# Nanobody design against Abyssicoccus albus acylphosphatase

Target, acylphosphatase from Abyssicoccus albus: MITIEYIHITVHGRVQGVGFRQYTKKQADRLGITGTVENVSDYVEIYIDRNCNRIDEFLTSVKKGPSPFSKVNDIKIEHGETNDYFTSFDII

Starting nanobody (VHH), numbered sequentially along the chain: QVQLQESGGGLVQAGGSLRLSCAASGSDFRIYRMGWYRQAPGKQRELVAHSKVFGPPYYADSVKGRFTISRDNAKNTVYLQMNSLKPEDTAVYYCNALVRISEGRYKDYWGQGTQVTVSS

Predicted structure:
Amino acid sequence: MITIEYIHITVHGRVQGVGFRQYTKKQADRLGITGTVENVSDYVEIYIDRNCNRIDEFLTSVKKGPSPFSKVNDIKIEHGETNDYFTSFDII
Amino acid sequence: QVQLQESGGGLVQAGGSLRLSCAASGSDFRIYRMGWYRQAPGKQRELVAHSKVFGPPYYADSVKGRFTISRDNAKNTVYLQMNSLKPEDTAVYYCNALVRISEGRYKDYWGQGTQVTVSS
């Protein structure tokens, strides 16, 4: 075990102060996704292990958001590699 | 518990270079991110650069192109190469590590700071 692939997701919109990170963790735990979510500047930053089986369902949940008080305006998705790993989905 | 040991600060003339180092030591820790903050007299502490285990490094606009952060994971050490130094870079530089101590639990650790003084 040397390297894992990760997915880097940047979420812009009305996504801070609306329960977005807690919602994201709830969906990740339900779907078996490991990674992190963090408020950064005016956006939400998510990293997940690409090796998880239900990533498409997770991405759909992120795009939908937690409630009518949230709104996802833009999502940027990038890939990368790391020599570390995730064992859970954590709010930072 | 994690301890951070900084080195490499000092006095340098404008246009010069310094390299800061910060080594993390302790037991049973996983570092999520390491980086550098700085604080000049009478000013608030500001983030300078950080390196995460995931994603590209971050740099404050005021140091982009002049400073480079790098990380040696085998030594749990982060470096800040500071080139083209200006008097306004004068500050105490603090190493910071964000450490995952258990599932869902993260803690910030701070070094004691190292003075960087850039004279004209």
């Amino acid at each position: 075990m040397i390297t894992i692939e990760y997915i880097h997701i940047t979420v812009h919109g009305r996504v801070q102060g609306v329960g977005f990170r807690q919602y994201t963790k709830k969906q990740a735990d339900r779907l078996g996704i490991t990674g992190t979510v963090e408020n950064v500047s005016d956006y939400v930053e998510i990293y997940i292990d690409r090796n998880c089986n239900r990533i498409d369902e997770f991405l759909t949940s992120v795009k939908k958001g937690p409630s009518p008080f949230s709104k996802v305006n833009d999502i940027k998705i990038e890939h990368g590699e790391t020599n570390d790993y995730f064992t859970s989905f954590d709010i930072i | 518990q994690v301890q951070l040991q900084e080195s490499g600060g000092g006095l340098v003339q404008a246009g010069g270079s310094l390299r800061l180092s910060c080594a993390a030591s302790g037991s049973d820790f996983r570092i999520y991110r390491m980086g550098w903050y700085r604080q000049a007299p009478g000013k608030q502490r500001e983030l300078v650069a950080h390196s995460k285990v995931f994603g590209p490094p971050y740099y404050a606009d005021s140091v982009k192109g002049r400073f480079t952060i790098s990380r040696d994971n085998a030594k749990n050490t982060v470096y800040l190469q500071m080139n083209s130094l200006k008097p306004e870079d004068t500050a105490v530089y603090y190493c910071n590590a964000l450490v995952r101590i258990s599932e869902g639990r993260y803690k910030d650790y701070w070094g004691q700071g190292t003075q960087v003084t850039v004279s004209s």

All structures and effects on binding here are a prediction model's informed guesses, not measurements.

## CDR2 and the target strands at Tyr6 and Tyr47

Step 1 applies Lys52→Asn/Gly55→Tyr/Glu103→Gln to the starting nanobody, the initial reference. In CDR2, Lys52 forms a salt bridge with target Glu45 and lies against target Tyr47, while the Gly55 backbone hydrogen-bonds to target Tyr6. Glu103, in CDR3, rests on target Ser88. By the model's reckoning, the variant is a weaker binder than the reference and is dropped. It cannot be placed reliably, so its contacts are unknown. Losing the salt bridge or crowding the Gly55 site could each contribute.

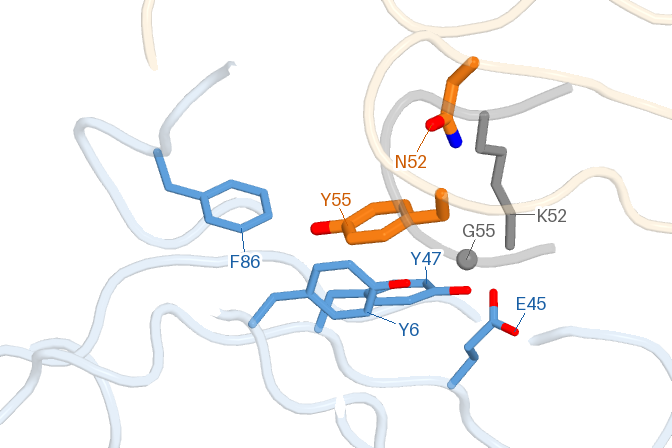
Binder Gly55→Tyr/Lys52→Asn near target Tyr6, Glu45 and Tyr47, with old side chains in gray, new ones in orange and target residues in blue. Only one of the repeated predictions is pictured each time, with dashes for its possible hydrogen bonds; the text counts only contacts that most of the models share.

Step 2 tries Phe54→Tyr/Gly55→Asn/Tyr106→Asn. Phe54 nestles among target Tyr6, Tyr47, Thr82 and Phe86, with a backbone hydrogen bond to Tyr47. Beside it, Gly55 holds target Tyr6, and Tyr106 in CDR3 hydrogen-bonds to target Asp90 and covers Ile92. Once these edits are made, binding is expected to decrease, and the reference stays. No dependable pose emerges. A hydroxyl may be unwelcome in the aromatic cluster, and asparagine cannot match the reach of Tyr106, but the effects are not separable.

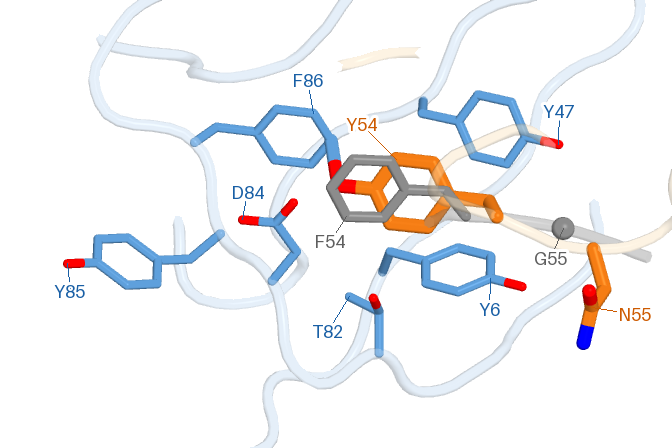
Binder Phe54→Tyr/Gly55→Asn near target Tyr6, Tyr47, Thr82 and Phe86.

## CDR1, CDR3 and the target's C-terminal stretch

Step 3 combines Tyr32→Arg/Gly104→Asn. Tyr32, in CDR1, lies against target Thr36 and the C-terminal Ile92. Gly104, in CDR3, makes a backbone hydrogen bond to target Asp90. Our model estimates that the pair diminishes binding, so it is set aside. The docking is uncertain, and this step cannot say which edit is responsible.

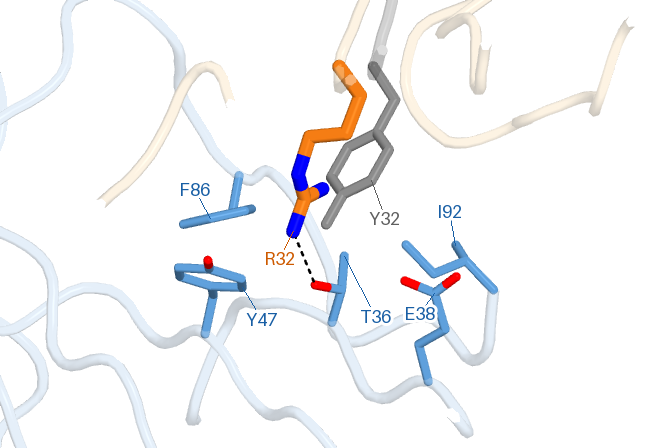
Binder Tyr32→Arg near target Thr36, Glu38 and Ile92.

Step 4 tests Tyr32→Arg alone, replacing the ring that sits on target Thr36 and Ile92. With this edit, predicted affinity falls, and the starting design remains the reference. The pose is again unresolved. The arginine is therefore enough to cause a loss in this sequence, perhaps because a flexible side chain steadies these loops less well than a ring.

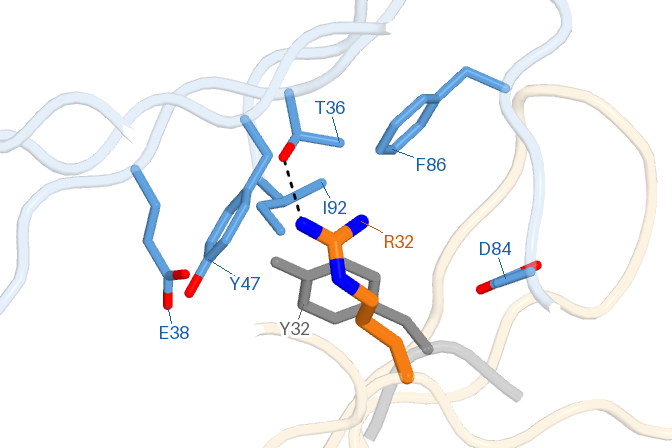
Binder Tyr32→Arg with target Thr36, Tyr47, Asp84 and Ile92.

Step 5 makes Val53→Ala/Val99→Ile/Gly104→Asn. Val53, in CDR2, touches target Asp84 and bonds through its backbone to target Thr82. In CDR3, Val99 has no regular partner, and Gly104 has its backbone bond to target Asp90. For this variant, the interface is predicted to bind better, and all three edits enter the reference.

Ala53 keeps both of valine's contacts, and Ile99 still makes none. Asn104 retains the Asp90 bond, adds a hydrogen bond to the backbone of target Ile91 and leans on Lys25 in a target helix. Binder Glu103 gains a salt bridge with that lysine, although it also approaches the like-charged target Asp29. An amide is well suited to pairing with exposed strand backbone, which makes Asn104 a plausible contributor, though it is not tested alone.

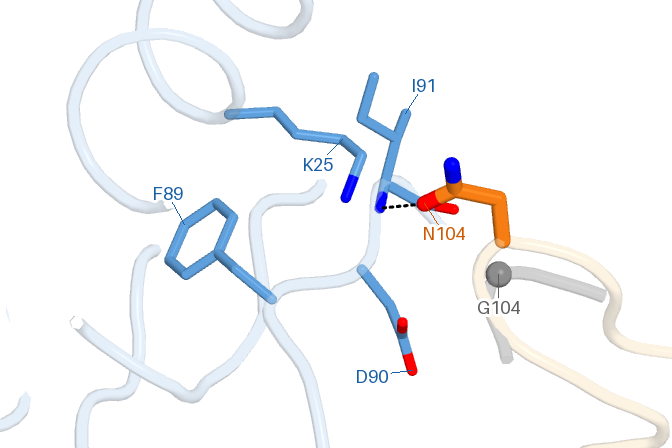
Binder Gly104→Asn beside target Lys25, Asp90 and Ile91.

Step 6 introduces Gly55→Glu/Tyr106→Met. Gly55 supplies the backbone bond to target Tyr6, while Tyr106 hydrogen-bonds to target Asp90 and lies across it and Ile92. The model reckons this variant a much weaker binder, and the reference is unchanged. No trustworthy complex is obtained. Methionine has no hydroxyl to offer the aspartate, and glutamate adds bulk and charge where there was no side chain, so either could be costly.

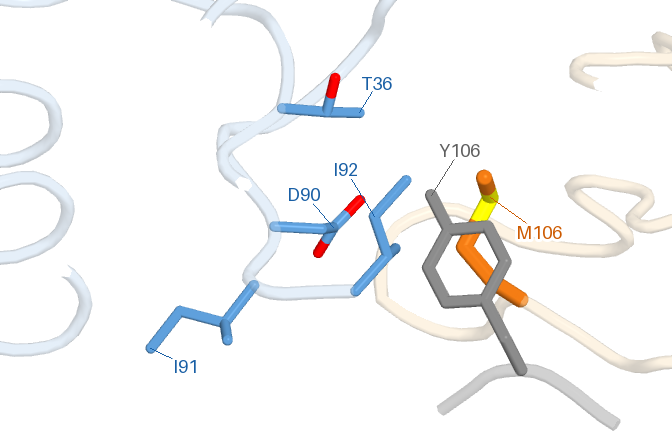
Binder Tyr106→Met near target Asp90, Ile91 and Ile92.

Step 7 changes CDR1 with Arg30→Leu/Tyr32→Met. Arg30 forms a salt bridge with target Asp84, hydrogen-bonds to the backbone of target Tyr85 and rests against that residue. Tyr32 now hydrogen-bonds to target Thr36 as well as touching it and Ile92. With both replaced, binding is expected to decrease sharply, and neither edit is kept. The model cannot settle on a placement. Both new side chains are nonpolar, so the likely cost is the lost charge pairing and hydrogen bonding.

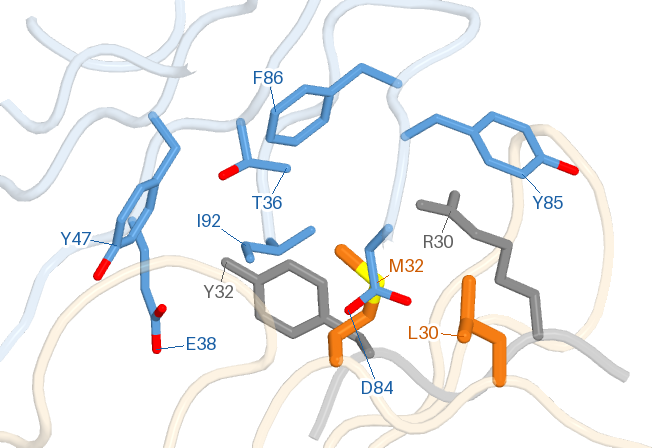
Binder Arg30→Leu/Tyr32→Met near target Thr36, Asp84, Tyr85 and Ile92.

Step 8 makes Ile101→Leu at a CDR3 position with no lasting hold on the target. Our model estimates that binding is essentially unchanged, and the reference keeps isoleucine. Leucine finds no partner either, as might be expected for a swap of isomers outside the contact surface.

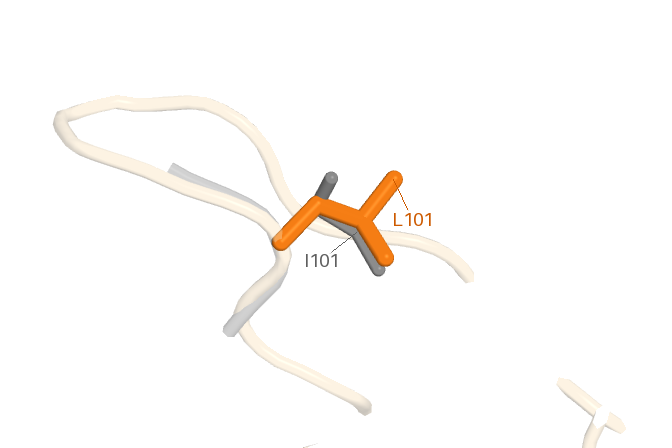
Binder Ile101→Leu, with no target residue near enough to draw.

Step 9 tries Phe54→Tyr/Gly55→Ala/Asn104→His. Phe54 fills the cluster of target Tyr6, Tyr47, Thr82 and Phe86, and Gly55 bonds to Tyr6. Asn104 engages target Lys25, Asp90 and Ile91. With these edits, modelled affinity falls steeply, and the variant is discarded. Its binding mode is undetermined. Even alanine could disturb a turn that needs glycine's backbone freedom, but the added hydroxyl at 54 and the bulkier ring at 104 are also candidates.

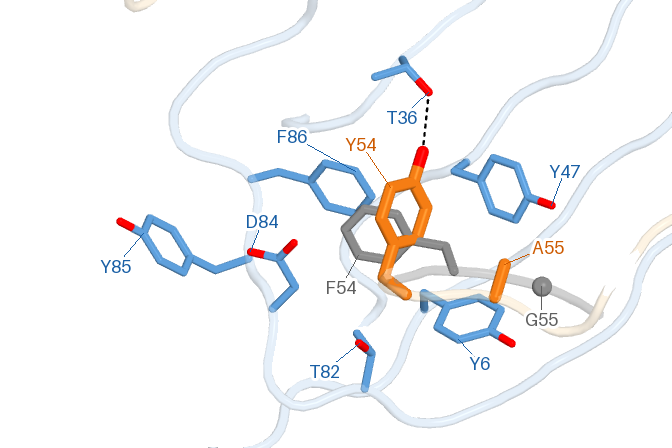
Binder Phe54→Tyr/Gly55→Ala near target Tyr6, Tyr47, Thr82 and Phe86.

Step 10 is the single edit Tyr32→Leu, at the residue that hydrogen-bonds to target Thr36 and contacts Ile92. For this variant, the interface is predicted to bind far worse, so tyrosine stays. There is no clear pose to inspect. Leucine is shorter and has no polar tip, which suggests that hydrophobicity alone does not satisfy this site.

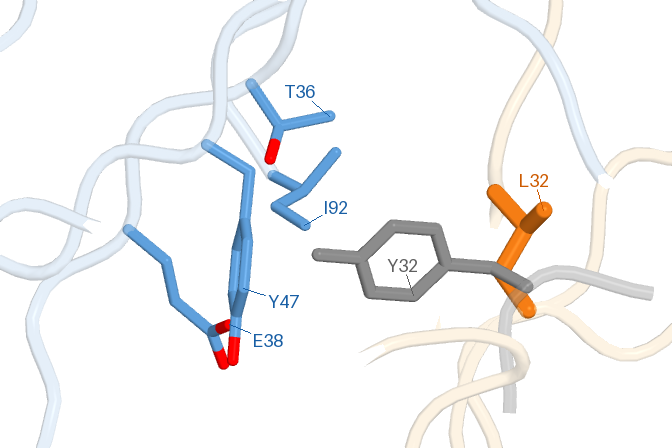
Binder Tyr32→Leu near target Thr36, Glu38 and Ile92.

## CDR1 and the rim of the interface

Step 11 makes Asp28→Gly at a CDR1 position that does not consistently touch the target. By the model's reckoning, the variant is a stronger binder, and it becomes the reference. Gly28 makes no contact either, so direct interactions do not explain the gain. Removing a negative charge may help against an acidic target surface, or glycine may let the loop relax.

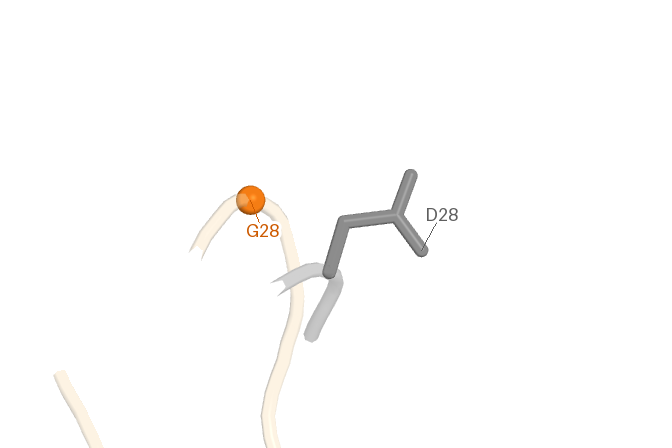
Binder Asp28→Gly, with no target residue within drawing range.

Step 12 pairs Tyr32→Arg/Tyr58→Lys. Tyr32 rests on target Thr36 and Ile92 in the current reference, while Tyr58, in CDR2, has no stable target contact. Once both edits are in place, binding is expected to increase, and they are carried forward.

Arg32 preserves the contacts with target Thr36 and Ile92 and hydrogen-bonds to Thr36, while Lys58 stays clear of the target. Binder Phe54 regains its backbone bond to target Tyr47. Binder Lys52 loses its salt bridge with target Glu45, and binder Glu103 is no longer close to target Asp29. Arginine offers a long stem for packing and a polar tip, and extra positive charge may suit this acidic face. Yet the same edit lowered predicted binding in step 4, so its effect seems to depend on Lys58 or on the edits adopted since.

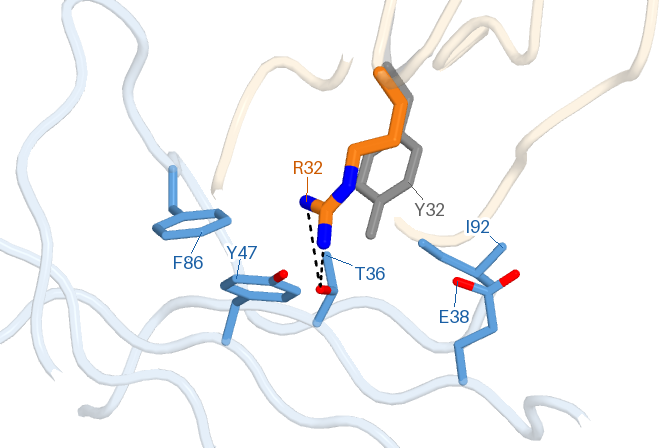
Binder Tyr32→Arg beside target Thr36, Glu38 and Ile92.

Step 13 revisits Ile101→Leu in the updated reference, where the isoleucine still has no target partner. Our model estimates no real change in binding, and the edit is not adopted. Leu101 remains out of contact. Binder Arg32 loses touch with target Ile92, and the backbone bond from binder Phe54 to target Tyr47 disappears, suggesting that these particular contacts can vary at little cost.

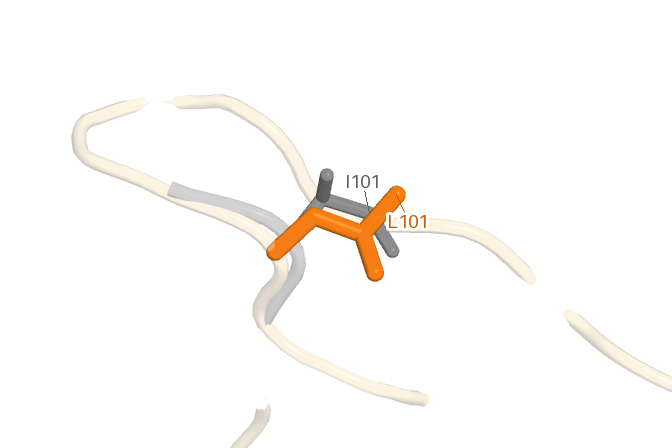
Binder Ile101→Leu, shown without target residues because none is nearby.

Step 14 applies Phe29→Leu/Ser102→Ala, in CDR1 and CDR3 respectively. Neither original residue keeps a contact with the target. With this pair, computed affinity rises, and both join the reference. The new side chains do not engage the target, but binder Glu103 no longer sits near the like-charged target Asp90. A small loop adjustment that eases this repulsion could account for the gain, though neither edit can be credited individually.

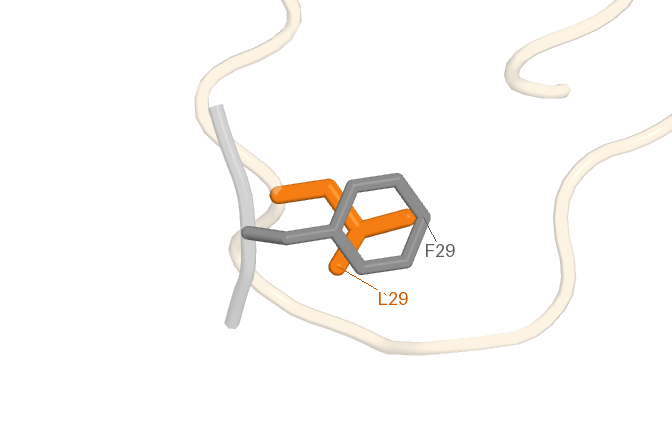
Binder Phe29→Leu, with no target residue close enough to show.

## Contact residues and their loop neighbours

Step 15 makes Phe54→Ile/Glu103→Tyr/Asn104→His. Phe54 now touches target Tyr6, Tyr47, Thr82 and the loop from Asp84 to Phe86, and has its backbone bond to Tyr47. Glu103 rests on target Ser88, and Asn104 engages target Lys25, Asp90 and Ile91. For this variant, the modelled interface binds much worse, and the reference stands. No convincing pose is found. Isoleucine probably cannot fill the space of a flat ring, and two larger residues may also crowd CDR3.

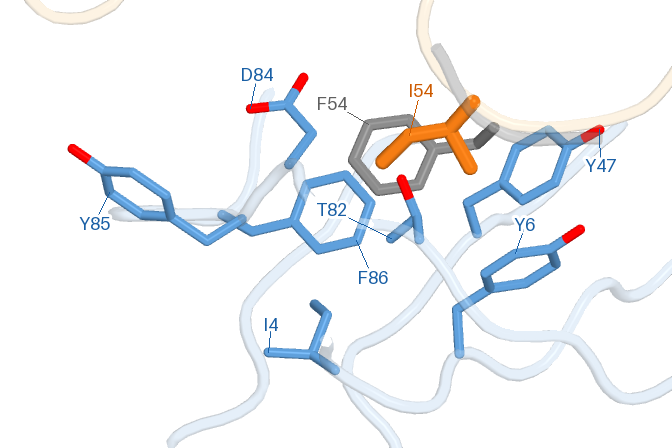
Binder Phe54→Ile among target Tyr6, Tyr47, Thr82, Tyr85 and Phe86.

Step 16 tests Arg105→Ile/Lys107→Glu. These CDR3 residues flank Tyr106 but have no persistent target contacts themselves. The model rates the variant about as good a binder as the reference, which is retained. Neither replacement reaches the target. The pair makes the binder considerably less positive, so any benefit from charge is likely to depend on where it sits.

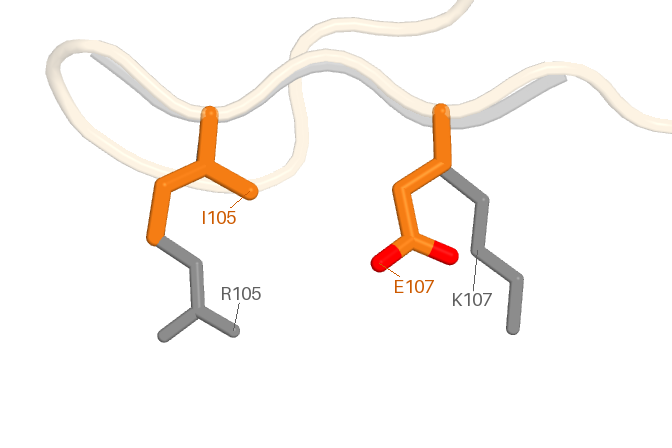
Binder Arg105→Ile/Lys107→Glu, with no target residue near enough to include.

Step 17 combines Ile31→Arg/Gly55→Phe. Ile31, in CDR1, only grazes target Asp84, and Gly55 makes its backbone bond to target Tyr6. Once these edits are made, binding is expected to drop substantially, and the variant is left behind. It has no well-defined placement. A phenyl ring may not fit at the CDR2 turn, consistent with the other Gly55 variants, although Arg31 could share the blame.

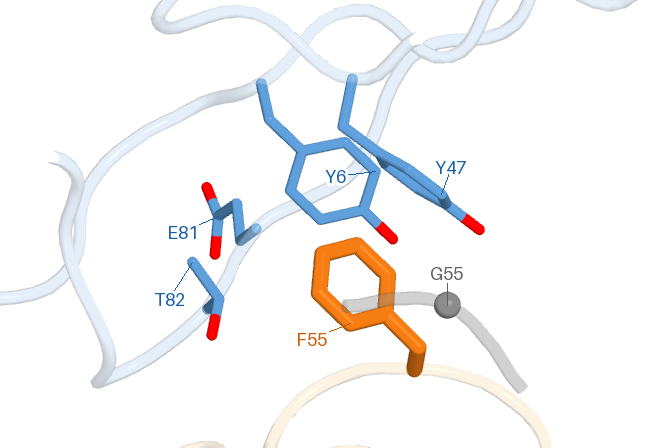
Binder Gly55→Phe overlaid on the reference pose, near target Tyr6, Tyr47, Glu81 and Thr82.

## What the target wants from a binder

The best design overall comes from step 14 and carries Asp28→Gly/Phe29→Leu/Tyr32→Arg/Val53→Ala/Tyr58→Lys/Val99→Ile/Ser102→Ala/Gly104→Asn. It is predicted to bind far better than the starting nanobody, with a confidently modelled interface.

Final sequence: QVQLQESGGGLVQAGGSLRLSCAASGSGLRIRRMGWYRQAPGKQRELVAHSKAFGPPKYADSVKGRFTISRDNAKNTVYLQMNSLKPEDTAVYYCNALIRIAENRYKDYWGQGTQVTVSS

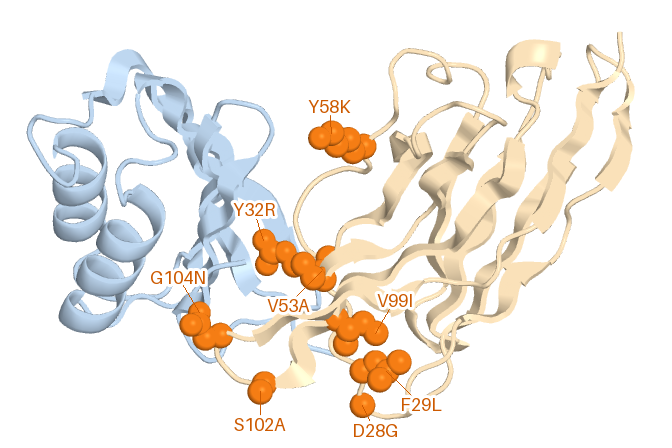
The final complex, with the target in pale blue, the binder in pale orange and side chains that differ from the start as orange spheres.

The predictions favor positive charges placed against specific target acids: binder Arg30 with Asp84, Arg33 with Glu38, and Arg100 with Asp90. Arg100 also hydrogen-bonds to target Thr87 and Ser88, though neither it nor Arg33 is varied here. Binder position 32 appears to need a sizeable side chain with a polar tip over target Thr36 and Ile92. Tyrosine serves, and arginine does so only in the later sequence.

In CDR2, the favored arrangement sets Phe54 in the patch around target Tyr6, Tyr47 and Phe86, flanked by Ala53 and Gly55, whose backbones bond to target Thr82 and Tyr6. In CDR3, it uses the Asn104 amide at the target's Asp90–Ile91 strand and the Tyr106 ring and hydroxyl over target Asp90 and Ile92.

The predictions argue against a purely nonpolar residue at binder position 32. Every variant that replaces Phe54, Gly55 or Tyr106, or puts histidine at 104, also fares worse, although always alongside other edits. Positions outside the contact surface offer more freedom: the edits at 101, 105 and 107 are neutral, while Gly28 and the Leu29/Ala102 pair improve predicted binding without touching the target.